# Side-chain swaps in a minibinder against RelE

The target is the addiction module toxin RelE: MDYKRYRILYSPRVIDSLDKRYQYIAEEIGSVEAARRKVANIRKDINRLKIFPQAGFDADEKFGKKLDPHYQTRGLTLSKDYIVLYTIVEDTVRLAYLLPSKSDYMKLFKTKSRYD

The starting minibinder is: MKTALEQLPEKAQEELVEEVQEFLDNLASMSEEEKKGFFRRIKRIRKSVGLSKEDLKSFIRHLFRILADEEQMKALEEVLKEVDKDD

All structures and binding effects here are model predictions, and experiments might show something different.

Trial 1. Swapping the binder's Gln21 to Gly and Arg65 to Lys gives weaker predicted binding, so the start remains the running best. Gln21, on helix 1, hydrogen bonds to the backbone of RelE's Ile8 and Tyr10, and glycine has no side chain to reach that strand. On helix 3, Lys65 keeps arginine's salt bridge to target Asp19 and its packing against target Tyr22, which makes the glycine the likelier cause.

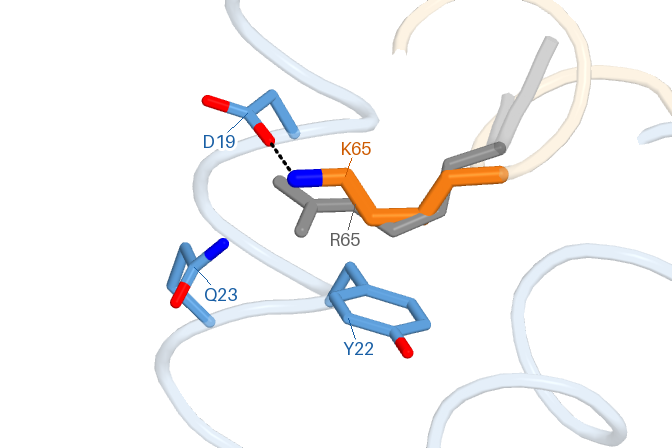
Arg65 to Lys beside RelE's Asp19, Tyr22 and Gln23, with the old side chain gray, the new one orange and target residues blue. These views use one predicted model apiece and draw its polar contacts as dashes; some don't hold up in repeat predictions, and the text doesn't count them.

Trial 2. With Arg65 to Lys and Leu67 to Met, the design is expected to be a weaker binder. Lysine again preserves the contacts at 65. Leu67 lies against target Tyr10 and Ile15, whereas methionine keeps only Ile15 and adds a backbone hydrogen bond to target Arg43. The binder's Glu18 also loses its salt bridge to target Arg7, and either loss could matter.

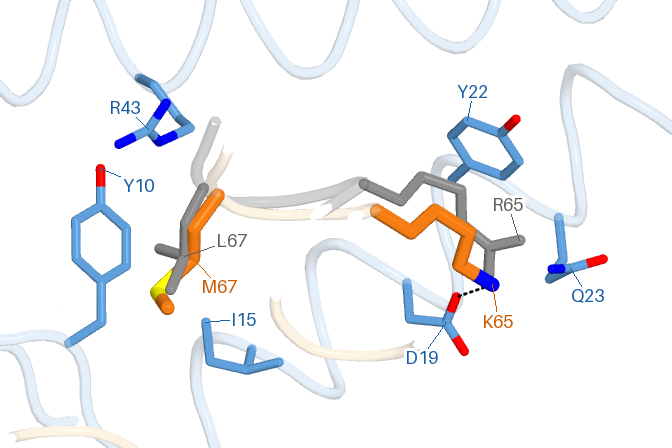
Arg65 to Lys and Leu67 to Met, with RelE's Tyr10, Ile15, Asp19, Tyr22 and Arg43.

Trial 3. Glu14 to His, Ile66 to Val and Ala68 to Gln leave predicted binding about the same, and none is kept. Histidine rests on target Pro12 as glutamate does. The shorter valine holds target Ile15, Leu18 and Asp19 but misses Val39, and positions 66 and 68 both lose backbone hydrogen bonds to target Arg43. A new salt bridge from binder Asp69 to that arginine may compensate.

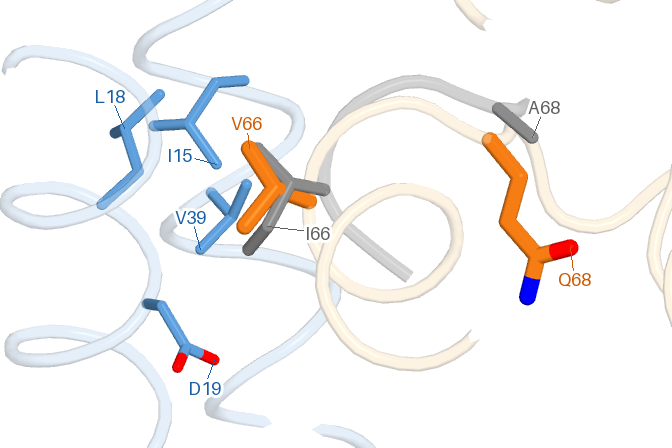
Ile66 to Val and Ala68 to Gln, with RelE's Ile15, Leu18, Asp19 and Val39.

Trial 4. Changing Leu63 to Tyr and Leu67 to Trp makes predicted binding much weaker. In the running best, both helix 3 leucines touch target Ile15, and Leu67 also meets target Tyr10. The variant cannot be placed on RelE with confidence, so there are no new contacts to read. Two large rings may simply be too much for this space.

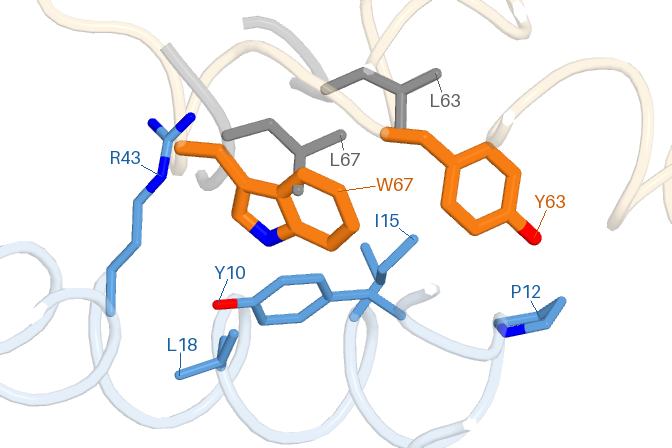
Leu63 to Tyr and Leu67 to Trp, with RelE's Tyr10, Pro12, Ile15 and Leu18.

Trial 5. Thr3 to Asn with Glu22 to Asp is expected to make a stronger binder, and this becomes the running best. Position 3, in the opening loop, gives up a glancing contact with target Asp16 and Asp19. On helix 1, Asp22 keeps the salt bridge to target Arg7, and binder Glu18 now also packs against that arginine. The shorter acid may seat Arg7 more snugly, though neither swap is tested alone.

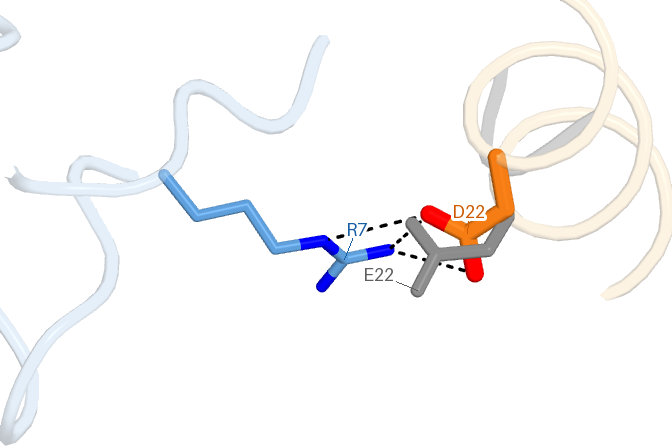
Glu22 to Asp beside RelE's Arg7.

Trial 6. After Arg65 to Ile and Leu67 to Ser, predicted binding is far weaker. Isoleucine touches target Leu18, Asp19, Tyr22 and Val39 but cannot form the salt bridge. Serine makes a backbone hydrogen bond to target Arg43 while giving up leucine's packing on Tyr10 and Ile15, and several neighbouring contacts rearrange. Losing both a charge pair and hydrophobic cover probably outweighs what is gained.

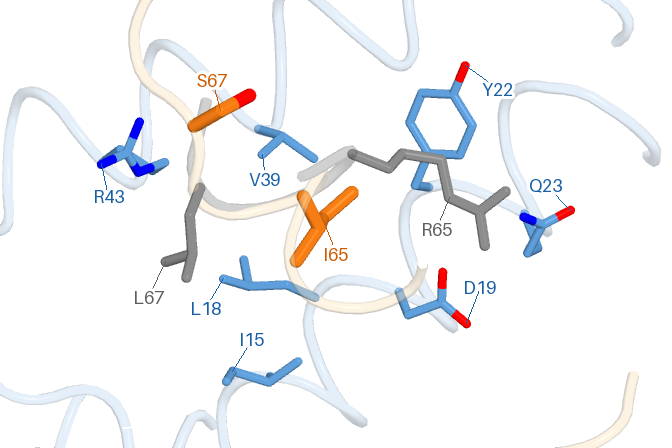
Arg65 to Ile and Leu67 to Ser, with RelE's Ile15, Asp19, Tyr22, Val39 and Arg43.

Trial 7. The variant carrying Glu18 to Asp and Arg65 to Met is expected to be a much weaker binder. Asp18 still pairs with target Arg7 and touches target Leu9, but no longer packs along the arginine. Methionine stays against target Tyr22 without the salt bridge to Asp19. Packing alone may be insufficient at 65, although the shorter acid at 18 could share the blame.

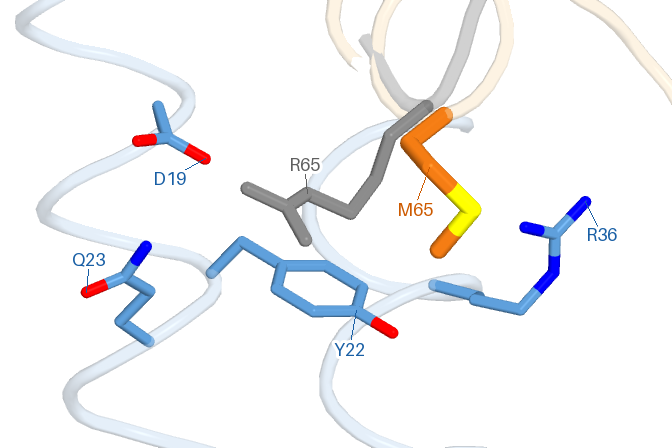
Arg65 to Met, with RelE's Asp19, Tyr22, Gln23 and Arg36.

Trial 8. Glu18 to Asp, Leu63 to Lys and Arg65 to Ile together give much weaker predicted binding. Asp18 again keeps its salt bridge with less packing. Lys63 finds target Asp16, but Ile65 has no lasting partner and the binder shifts on RelE. Its Gln21 loses the bond to target Ile8, Val17 leaves target Tyr10, and Ile66 leaves target Ile15. The new contacts apparently cannot pay for that displacement.

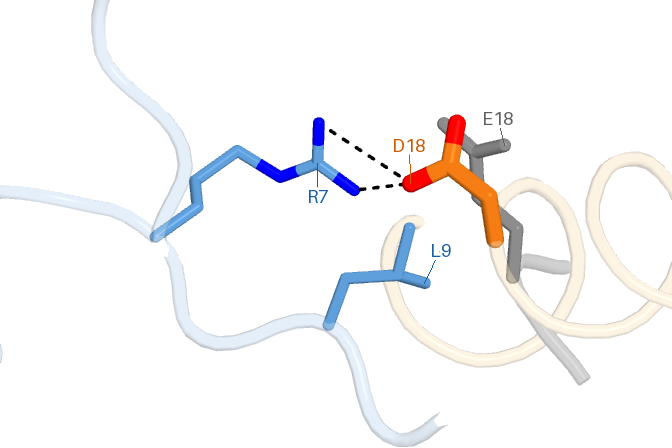
Glu18 to Asp beside RelE's Arg7 and Leu9.

Trial 9. Pairing Glu18 to Asp with Gln21 to Glu yields what is expected to be a far weaker binder. Asp18 stays bonded to target Arg7 but loses the packing there and on Leu9. Glu21 leans on target Tyr10 with neither of glutamine's hydrogen bonds to the strand. A carboxylate cannot donate to a backbone carbonyl as an amide can, which plausibly explains part of the drop.

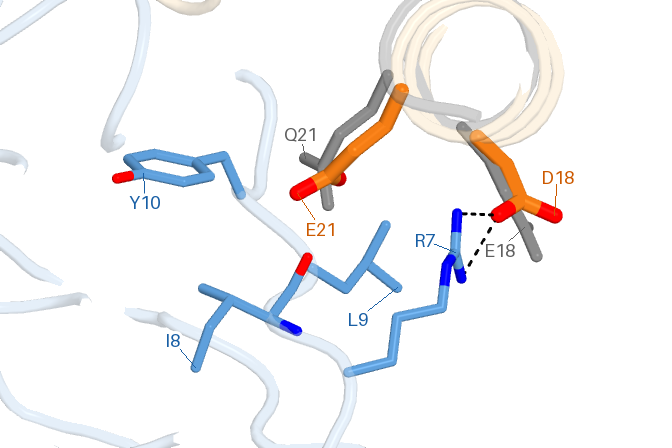
Gln21 to Glu and Glu18 to Asp, with RelE's Arg7, Ile8, Leu9 and Tyr10.

Trial 10. The swaps are Leu5 to Arg and Arg65 to Tyr, and predicted binding is much weaker. Leu5 only grazes target Pro12, while arginine forms a salt bridge with target Asp16. Tyr65, however, abandons target Asp19 and Tyr22 for faint contact with Arg36 and Val39. A charge pair from the loop seems a poor substitute for the one from helix 3.

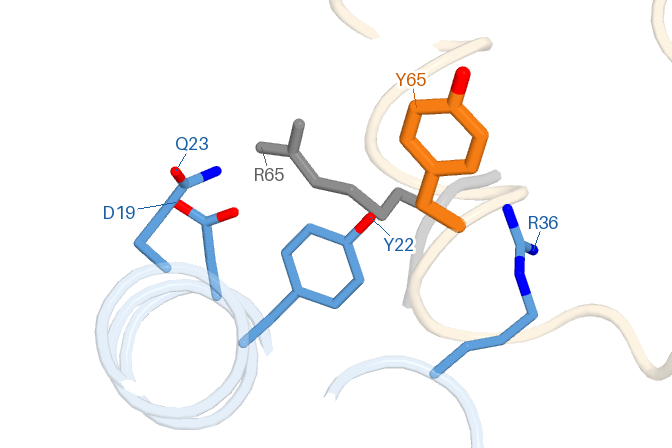
Arg65 to Tyr, with RelE's Asp19, Tyr22, Gln23 and Arg36.

Trial 11. Asn3 to Thr, Leu5 to Phe and His62 to Leu give stronger predicted binding and a new running best. The restored Thr3 just brushes target Asp19, while Phe5 lies against target Pro12 and Ile15. On helix 3, Leu62 still touches target Asp19, though it lacks histidine's hydrogen bond to it and contact with Ile15. The ring's added hydrophobic contact is a reasonable explanation, but the three swaps are not separated.

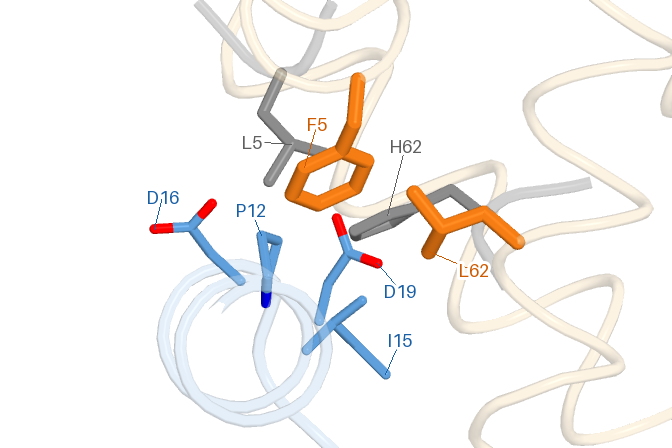
His62 to Leu and Leu5 to Phe, with RelE's Pro12, Ile15, Asp16 and Asp19.

Trial 12. With Glu14 to Lys and Leu63 to Val, predicted binding is essentially unchanged, and the running best stands. Lysine sits on target Pro12 just as glutamate does, suggesting that charge matters little at 14. Val63 falls short of target Ile15, and binder Val17 also loses touch with it. The contacts don't explain why those losses cost so little.

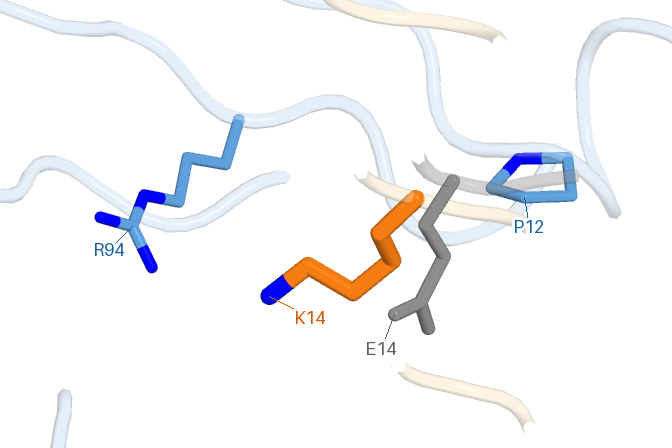
Glu14 to Lys, with RelE's Pro12 and Arg94.

Trial 13. A design with Thr3 to Asn, Asp22 to Tyr and Ile66 to Trp is expected to be a much weaker binder. Position 3 stays marginal. Tryptophan keeps isoleucine's contacts, adds target Tyr22 and Val39, and hydrogen bonds to target Asp19. But the binder's new tyrosine forfeits the salt bridge to target Arg7, and its Val17 comes off target Tyr10. The lost charge pair, crowding by the indole, or both could be responsible.

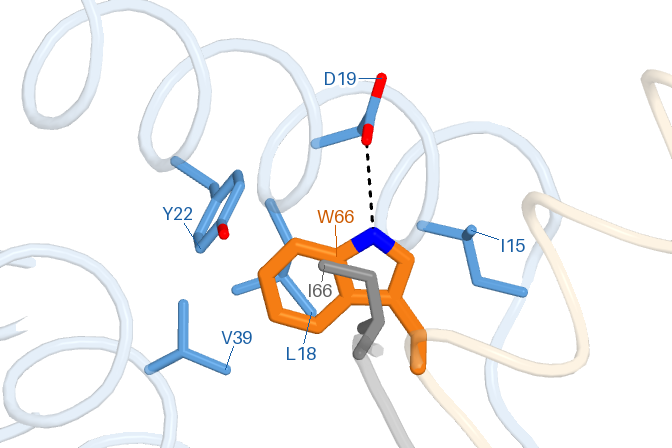
Ile66 to Trp among RelE's Ile15, Leu18, Asp19, Tyr22 and Val39.

Trial 14. Glu6 to Asp, Leu62 to Val and Arg65 to Lys make predicted binding stronger, and all three pass into the running best. Glu6 puts a negative charge close to target Asp16, whereas the shorter aspartate stays clear of RelE. Val62 still touches target Asp19, and Lys65 retains both the salt bridge to it and the packing on target Tyr22. Relief of repulsion is the most visible change and may account for the gain.

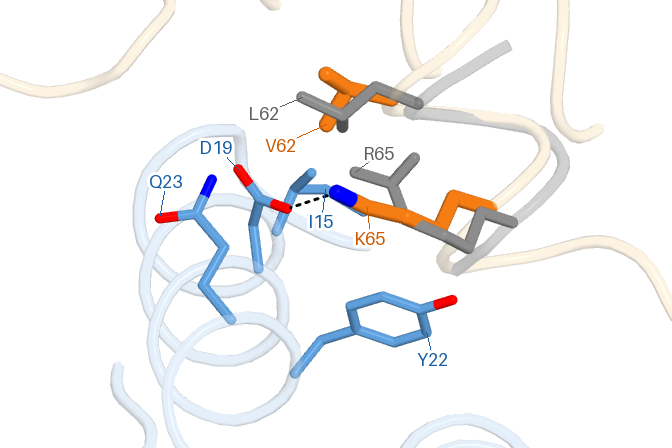
Arg65 to Lys and Leu62 to Val, with RelE's Ile15, Asp19, Tyr22 and Gln23.

Trial 15. Combining Lys65 to Glu, Ile66 to Ala and Ala68 to Gly leaves predicted binding far weaker. No reliable bound arrangement emerges, so only the old contacts offer clues. Glutamate would face target Asp19 with a like charge, alanine would remove most of the packing on target Ile15, Leu18 and Val39, and glycine might loosen the backbone that bonds to target Arg43.

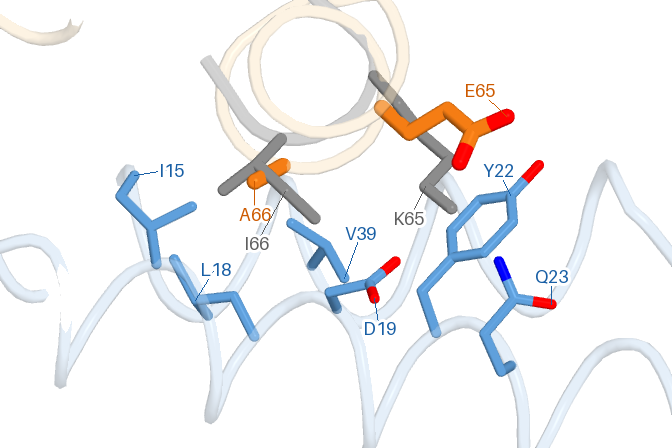
Ile66 to Ala and Lys65 to Glu, with RelE's Ile15, Leu18, Asp19, Tyr22 and Val39.

Trial 16. Phe5 to Glu, Gln21 to Lys and Ile66 to Thr are expected to produce a much weaker binder. Glu5 exchanges contact with target Ile15 for a place near two acids, target Asp16 and Asp19. Lys21 touches target Tyr10 but loses the hydrogen bonds to the strand. Thr66 misses target Val39 and brings a hydroxyl into a largely hydrophobic patch. Any of the three could hurt.

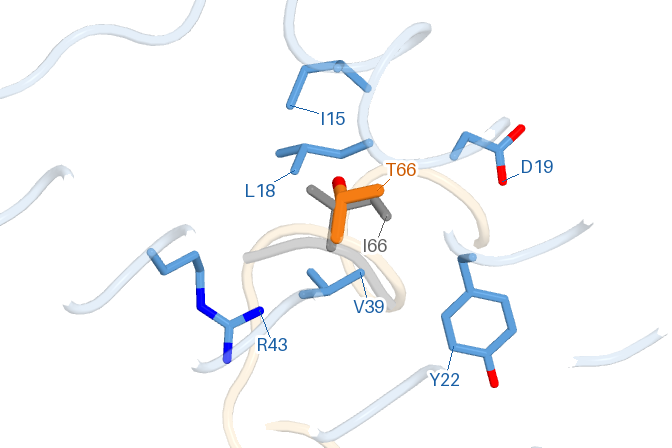
Ile66 to Thr, with RelE's Ile15, Leu18, Asp19, Val39 and Arg43.

Trial 17. On swapping Ile66 to Asn and Leu67 to Ala, predicted binding becomes much weaker. The original pair spans target Tyr10, Ile15, Leu18 and Val39, and the variant's position on RelE is too uncertain to interpret. One polar side chain and one very small one presumably cannot cover that hydrophobic surface.

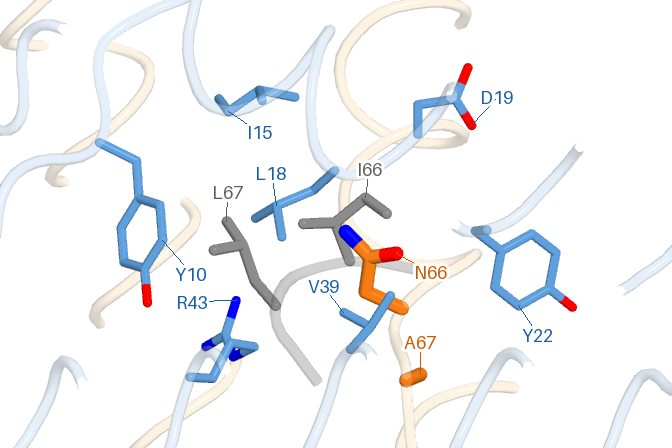
Ile66 to Asn and Leu67 to Ala, with RelE's Tyr10, Ile15, Leu18 and Val39.

Trial 18. With Phe5 to Ile, Gln13 to Phe and Asp69 to Thr, the design is expected to be a far weaker binder. Ile5 touches target Pro12 and Ile15, Phe13 spreads from Pro12 onto target Ser11 and Ile15, and position 69 stays peripheral. Along helix 1, Glu14 trades target Pro12 for a salt bridge with target Arg94, Val17 leaves target Tyr10, and Gln21 loses its bond to that residue's backbone. The ring at 13 may be nudging the helix out of place.

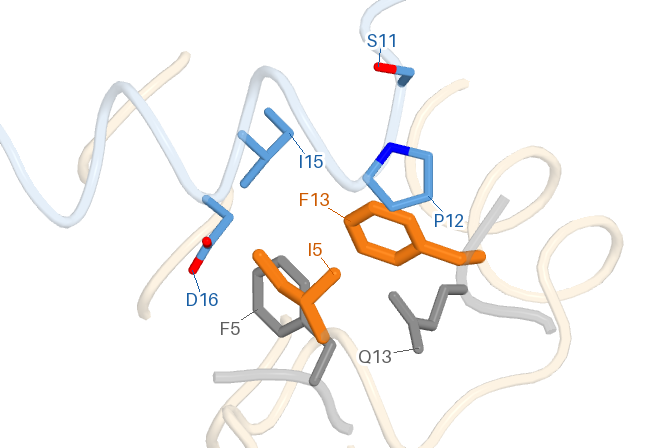
Phe5 to Ile and Gln13 to Phe, with RelE's Ser11, Pro12, Ile15 and Asp16.

Trial 19. Ala4 to Asp, Phe5 to Leu and Ala68 to Gly make little difference to predicted binding and are not carried forward. Position 4 stays off the target, Leu5 touches target Asp16 instead of Ile15, and Gly68 loses the backbone hydrogen bond to target Arg43. These loop contacts appear dispensable here, which cautions against crediting Phe5 alone for trial 11.

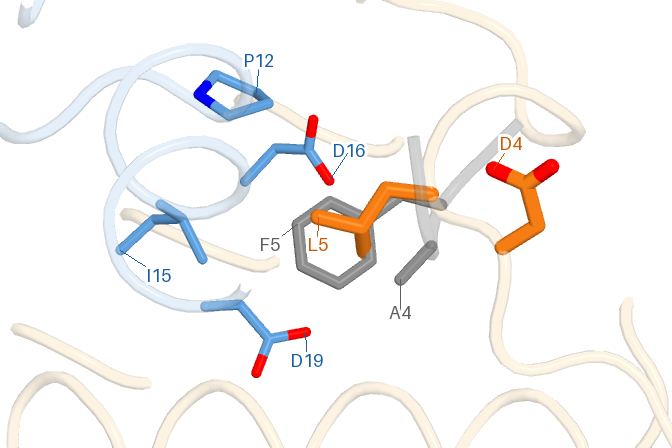
Phe5 to Leu and Ala4 to Asp, with RelE's Pro12, Ile15, Asp16 and Asp19.

The best design overall comes from trial 14 and is expected to be a much stronger binder than the start, with a confidently modelled interface. It carries Leu5 to Phe, Glu6 to Asp, Glu22 to Asp, His62 to Val and Arg65 to Lys.

Its sequence is: MKTAFDQLPEKAQEELVEEVQDFLDNLASMSEEEKKGFFRRIKRIRKSVGLSKEDLKSFIRVLFKILADEEQMKALEEVLKEVDKDD

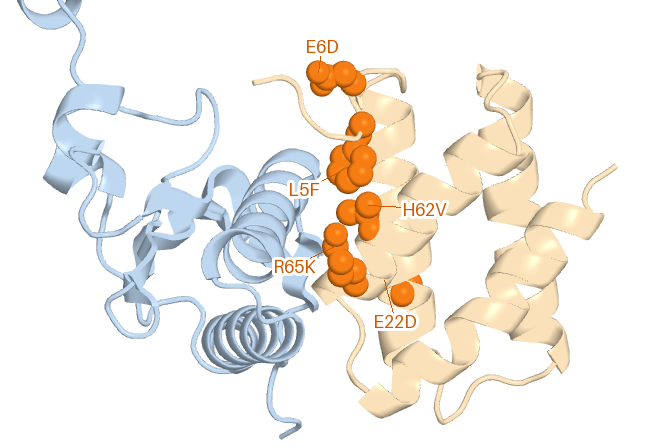
The final complex, with RelE pale blue, the binder pale orange and side chains that differ from the start as orange spheres.

Because the swaps come in groups, each position's preference is an inference, but the predictions favor two main points of attachment. On helix 1, they favor a glutamine at 21 to hydrogen bond with the backbone of target Ile8 and Tyr10, and Val17 resting on that tyrosine. Two acids engage target Arg7, preferably glutamate at 18 and aspartate at 22. On helix 3, they favor lysine or arginine at 65, pairing with target Asp19 while lying against target Tyr22. Next to it, medium-sized aliphatic side chains, Ile66 and Leu67, cover the hydrophobic patch around target Ile15.

The edges are more forgiving in the models. Positions 14 and 68 tolerate several side chains, 62 and 63 accept leucine or valine, and the opening loop does well with a hydrophobic residue at 5 and no acid reaching toward target Asp16. The predictions disfavor losing the amide at 21 or the positive charge at 65, putting polar or very small residues at 66 and 67, and introducing bulky rings at 13, 22, 63, 66 or 67. Extra contacts elsewhere are not predicted to make up for disrupting either main attachment.